# Minibinder designs for a Zn-ribbon OB-fold protein

The target is a Zn-ribbon domain-containing OB-fold protein from a Dehalococcoidia bacterium.

Target sequence: MTAEQKKEEQPEFIQFRYPREVPYEHALGYQSKFANALKQGRIIATKCPVCGRCTIPPRIVCPFHHVKQTEWVDQGQRGRLISAFKINFPMFNSRTGELQNWENPIIAVELEGGARMDGWCAETDPSKLKTGMLLEAVWRPEEERQGRADDILHWKPVEE

Starting binder: HEIRVELEFPDGRSAEIVVDSLEELERQIRRFLDEEFNVYVFDEDGRRRLLVTSSDGERWLFDD

Co-folded model of the target and the binder:
């Protein structure tokens, strides 16, 4: 009788998932194309031919209709707020292993092209954030981009 | 189509959530696996009401 192998455990504290580069994810195709587009300041996604939904990360197979997604659609630079999440206590940064205060809310936006994407909001006060409000991507300088979602520094509210 | 929520944890930690649906709220709350917390929603007057506790279905009936 052998003890079960304990798999990796989550940290003792709540851990937010942030965009990060995984060294081996660039083995092929869809992720490399998405990463290269980010370096160029473009957000692209693949589209389901049945329902037209766009997905980020770009999927090869539609999660709803199980058909191949081969069309790439530019998602634009603006999105509408789906959710905002402001944490009022320190949480581990999984890249550093240290507790960190997170001043900016984490948000989810629906892009002009229909895909959904997470990011940071430039507005730190969640009482100023309304669902459906328009936000615009603010990019890191091109020379600092690494093909990751954090090539977008944050999203800022835009007046309509 | 806007739900404003506050999470409160037993040790005094808190988080503020704004979502466009109950489905999105459930998705956001589920990221706190194995945590105990209360979920408060805000009405139009800004008053806070307990909606649910984290993992106890009987707590969905909230307080008295």

All structures and outcomes here are computed predictions, not measurements, and real binding may differ.

## The binder's N-terminus and second strand

Design 1 makes four changes to the starting binder: E2K, R4S, V19E and Q28A. Binder E2 hydrogen-bonds to target T131, and R4 to the backbone of target P126 and L129. V19 only grazes the target, while Q28 rests on target F85. Engineered into the starting binder, these changes are predicted to loosen binding greatly. No reliable pose emerges. Lost hydrogen bonds may contribute, but no single change can be blamed from this design.

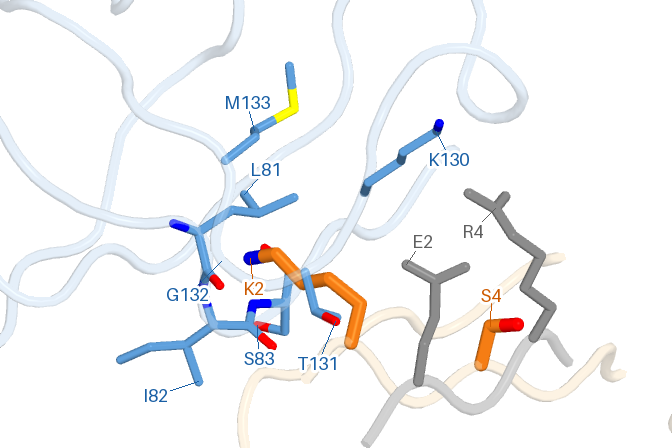
R4S and E2K laid onto the earlier pose near target K130 and T131, with old side chains gray, new ones orange and target residues blue. Each close-up shows one of several predicted models, with close polar atoms joined by dashes; the text counts only contacts that most of the models share.

Design 2 combines E16Y, I17E, V19P and D20G. Binder E16 and D20 form backbone hydrogen bonds with target K86 and I82, respectively. Between them, I17 lies against target F85 and V19 makes little contact. This variant is expected to bind far worse, and its placement is uncertain. Proline can disrupt a strand and glutamate is a poor partner for an aromatic ring, though these effects are not separated. The starting binder remains the working design.

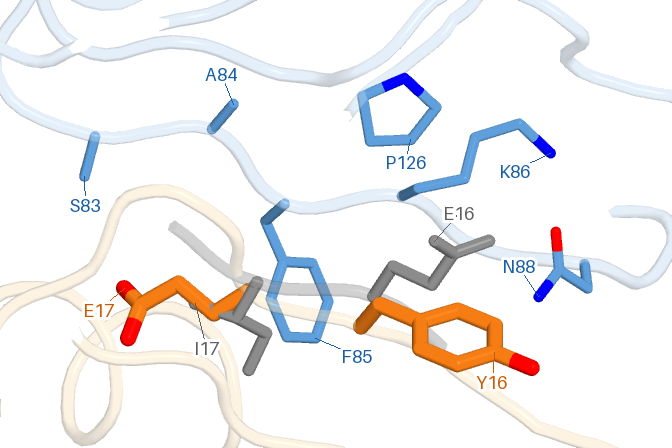
E16Y and I17E beside target F85, K86, N88 and P126.

Design 3 tries E16D alone. Besides pairing with target K86, the glutamate hydrogen-bonds to target N88 and touches P126. Compared with the working design, E16D is predicted to enhance affinity. Aspartate keeps all three interactions, so the contacts do not explain the gain; a shorter side chain may hold them with less flexibility. E16D is carried forward.

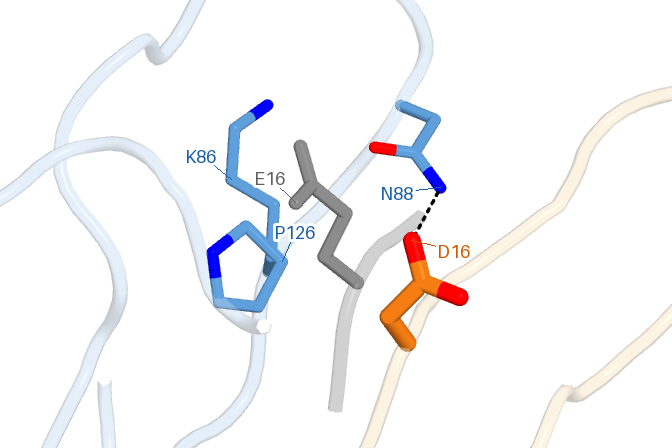
E16D with target K86, N88 and P126.

## In and around the edge of the interface

Design 4 introduces E6H in the binder's first strand, where E6 has no lasting contact with the target. In the working design, this change is predicted to loosen binding sharply. Histidine makes no steady contact either, but the pose shifts and a salt bridge between binder R27 and target D118 is lost. The effect appears indirect, and E6 stays.

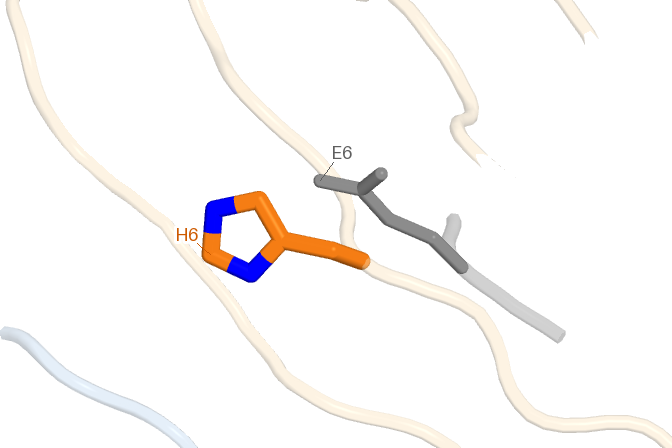
E6H, with no target residue close enough to draw.

Design 5 makes L33A at a binder loop position that has no steady target contact. The variant is expected to bind better. Alanine also stays clear of the target, leaving the gain unexplained by contacts. L33A joins the working design.

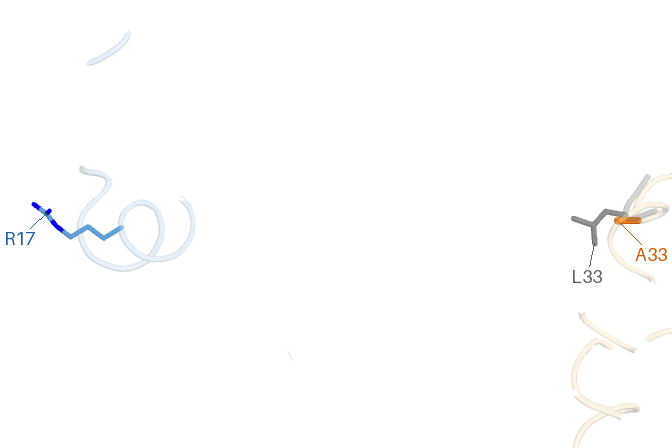
L33A, shown with target R17.

Design 6 takes E2K on its own. In the working design, E2 lies against target K130 and T131 and hydrogen-bonds to the T131 backbone. By comparison, E2K is predicted to reduce affinity greatly. The binder has no dependable pose, plausibly because the change puts a positive charge beside target K130. This change could have been enough to sink design 1, and it is dropped.

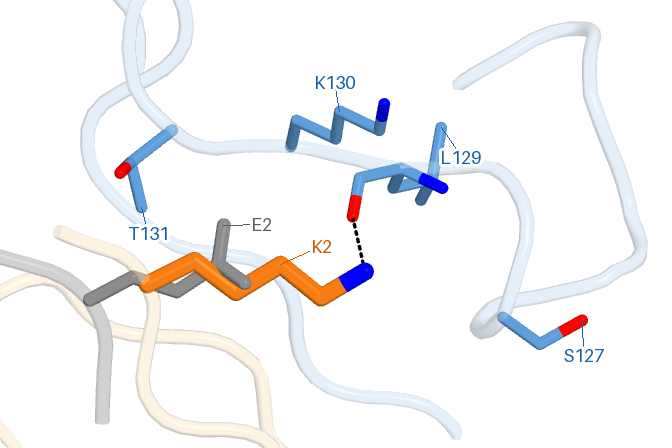
E2K near target S127, L129, K130 and T131.

Design 7 combines D20N, E23R, F42V and W60Y. Binder D20 pairs with the backbone of target I82 and rests against I82 and T131; the other three have no steady target contact. Together, the changes are predicted to tighten binding. N20 keeps the aspartate's contacts, and the other new residues add none directly. Elsewhere, binder E24 gains a salt bridge to target R116, and binder R27 settles against that same arginine. A small adjustment of the helix may be responsible, but no one change earns the credit. All four are carried forward.

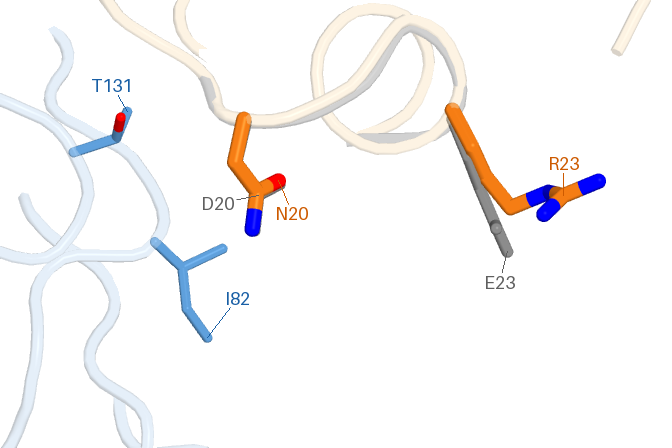
D20N and E23R, shown with target I82 and T131.

## The binder's sheet and helix

Design 8 makes L7V, R13H, D16E and R27M. Binder L7 touches target F85, and R13 lies on target F89. D16 holds target K86, N88 and P126, while R27 leans on target R116 despite their like charges. This variant is expected to bind far worse, and no credible pose is found. Undoing E16D and trimming the packing on both phenylalanines could each contribute. None of the changes is kept.

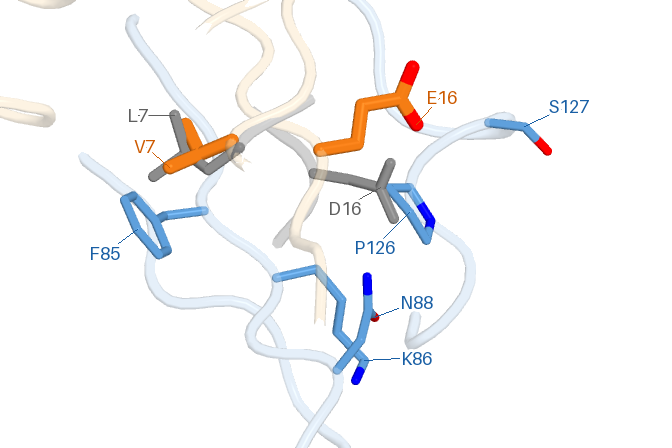
D16E and L7V laid onto the earlier pose near target F85, K86, N88 and P126.

Design 9 tests R13F, replacing the arginine that lies against target F89. Relative to the working design, R13F is predicted to reduce affinity steeply. The new ring finds no steady contact and the pose moves, separating binder H1, L7 and R27 from target T131, F85 and R116, respectively. Arginine's flexible reach probably suits F89 better than a rigid ring does, so R13 stays.

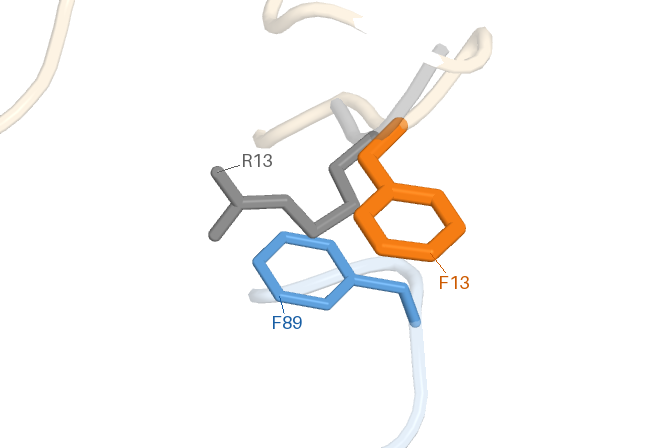
R13F with target F89.

Design 10 returns to E6H, now in the updated working design, where E6 still has no steady target contact. The change is predicted to loosen binding, though less severely than before. H6 gains no partner, while binder L7 loses target F85 and binder F32 loses target M91. Position 6 may influence how nearby side chains are presented, and the glutamate is retained.

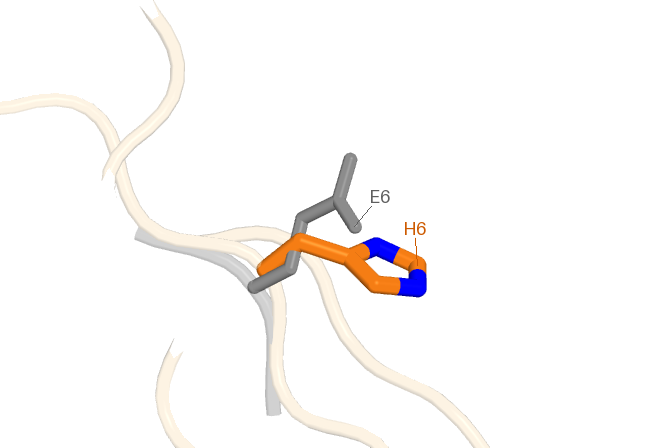
E6H in the updated binder, with no target residue near enough to show.

Design 11 changes the helix and following loop with E24D, R27S, Q28G and F32L. Binder E24 and Q28 both hydrogen-bond to target S83, E24 and R27 engage target R116, and F32 covers target F85, F89 and M91. The variant is expected to bind much worse. Its position on the target is unresolved. Every replacement is smaller, and glycine tends to destabilize helices, so lost reach and weaker structure are both plausible causes. The set is discarded.

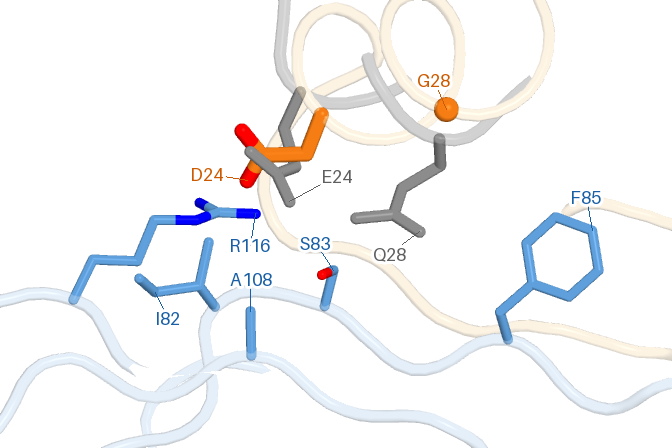
E24D and Q28G laid onto the earlier pose near target S83, F85 and R116.

Design 12 places N38R in the binder's third strand, where N38 makes no lasting target contact. Compared with the working design, N38R is predicted to leave affinity about the same. Arginine finds no partner either, suggesting some tolerance here. N38 is kept.

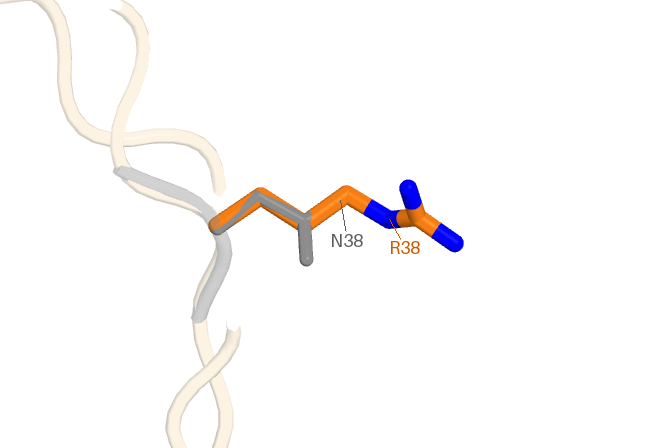
N38R, with no target residue within drawing range.

Design 13 makes R31K in the helix, where the arginine rests on target F85 and I106. Built into the working design, the change is predicted to loosen binding. Lysine only brushes F85 and loses I106, and binder L7 also comes away from F85. The charge is unchanged, so arginine's broad, flat guanidinium group is probably what suits this surface. R31 stays.

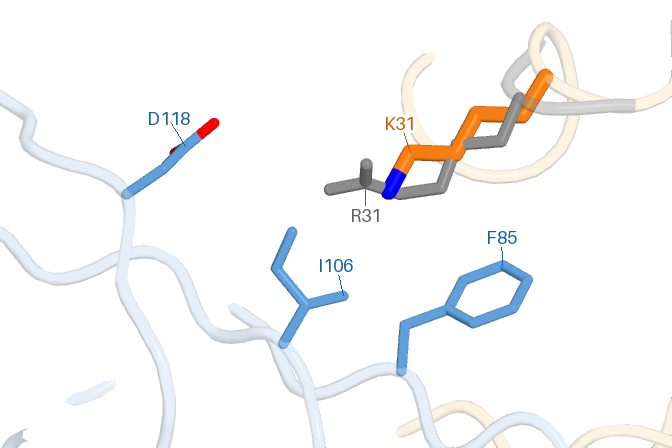
R31K near target F85, I106 and D118.

## Along the target's I82–M91 stretch

Design 14 tries N20L in the binder loop, where asparagine pairs with the backbone of target I82 and touches I82 and T131. This variant is expected to bind far worse. Leucine keeps only the T131 contact, and binder H1 loses its backbone hydrogen bond to T131. Both aspartate and asparagine maintain the I82 pairing, suggesting that a short polar residue supports the required loop shape. N20 remains.

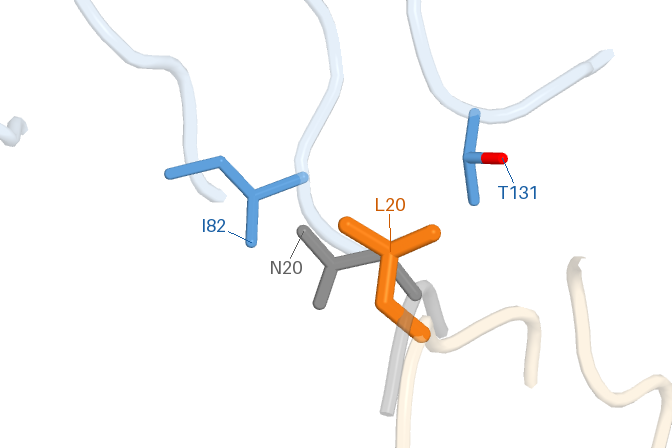
N20L with target I82 and T131.

Design 15 makes F32Q, replacing the binder ring that sits against target F85, F89 and M91. Compared with the working design, F32Q is predicted to reduce affinity greatly. No convincing pose remains. A polar amide is likely a poor substitute for a ring in this hydrophobic cluster, and F32 is retained.

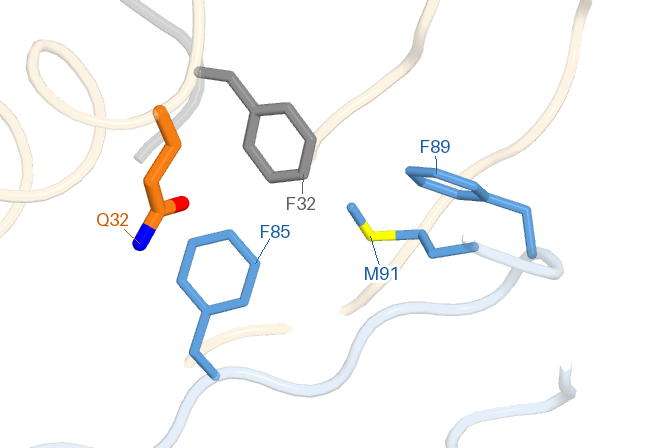
F32Q laid onto the earlier pose beside target F85, F89 and M91.

Design 16 tests D16N at the binder position that pairs with target K86, hydrogen-bonds to N88 and touches P126. In the working design, the change is predicted to preserve binding. Asparagine keeps all three interactions, which suggests that length and hydrogen bonding matter more here than charge. D16 stays.

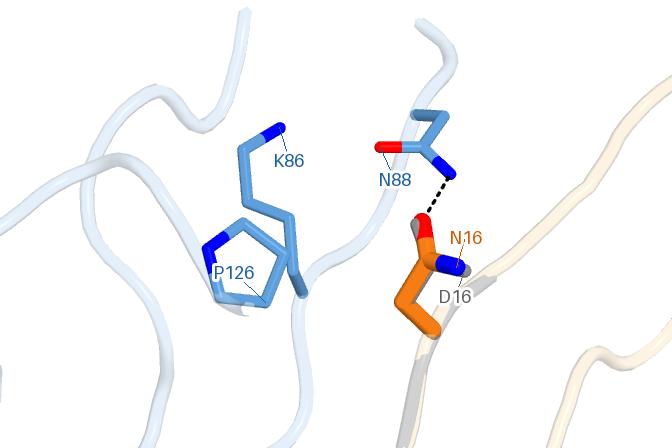
D16N with target K86, N88 and P126.

## The whole interface

The best design overall is design 7, carrying E16D, D20N, E23R, L33A, F42V and W60Y. It is predicted to bind far better than the starting binder, with a confidently modelled interface.

Final binder: HEIRVELEFPDGRSADIVVNSLRELERQIRRFADEEFNVYVVDEDGRRRLLVTSSDGERYLFDD

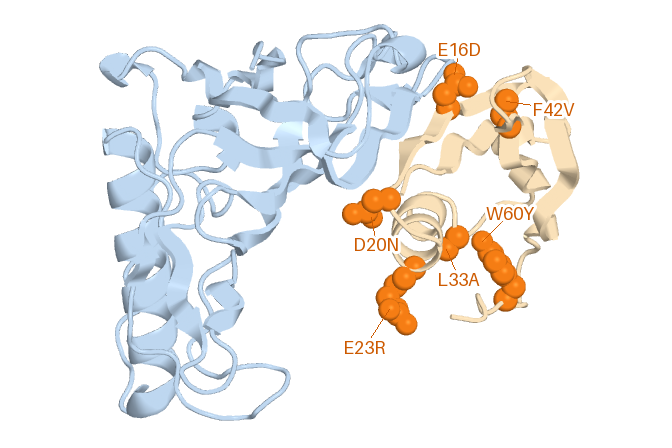
The final complex, with the target pale blue, the binder pale orange and side chains that differ from the start as orange spheres.

The predictions favor a binder that pairs edge to edge with the target's strand, with binder S14, D16, V18 and N20 making backbone hydrogen bonds to target N88, K86, A84 and I82, respectively. Short polar side chains suit this edge: aspartate or asparagine at 16, and the same pair rather than leucine at 20.

Target F85 is the center of the packing, surrounded by binder L7, A15, I17, Q28, R31 and F32. The predictions favor phenylalanine over glutamine at 32, arginine over lysine at 31, and arginine over phenylalanine at 13, against target F89. Binder E24 and Q28 add hydrogen bonds to target S83, and E24 a salt bridge to R116, although neither is tested alone.

At the binder's N-terminus, the favored design keeps E2 beside target K130 and T131, and R4 bonded to the backbone of target P126 and L129. The predictions argue against lysine at 2, against shrinking the helix's contact face all at once, and against histidine at 6, where a residue with no steady target contact still affects the modelled fit.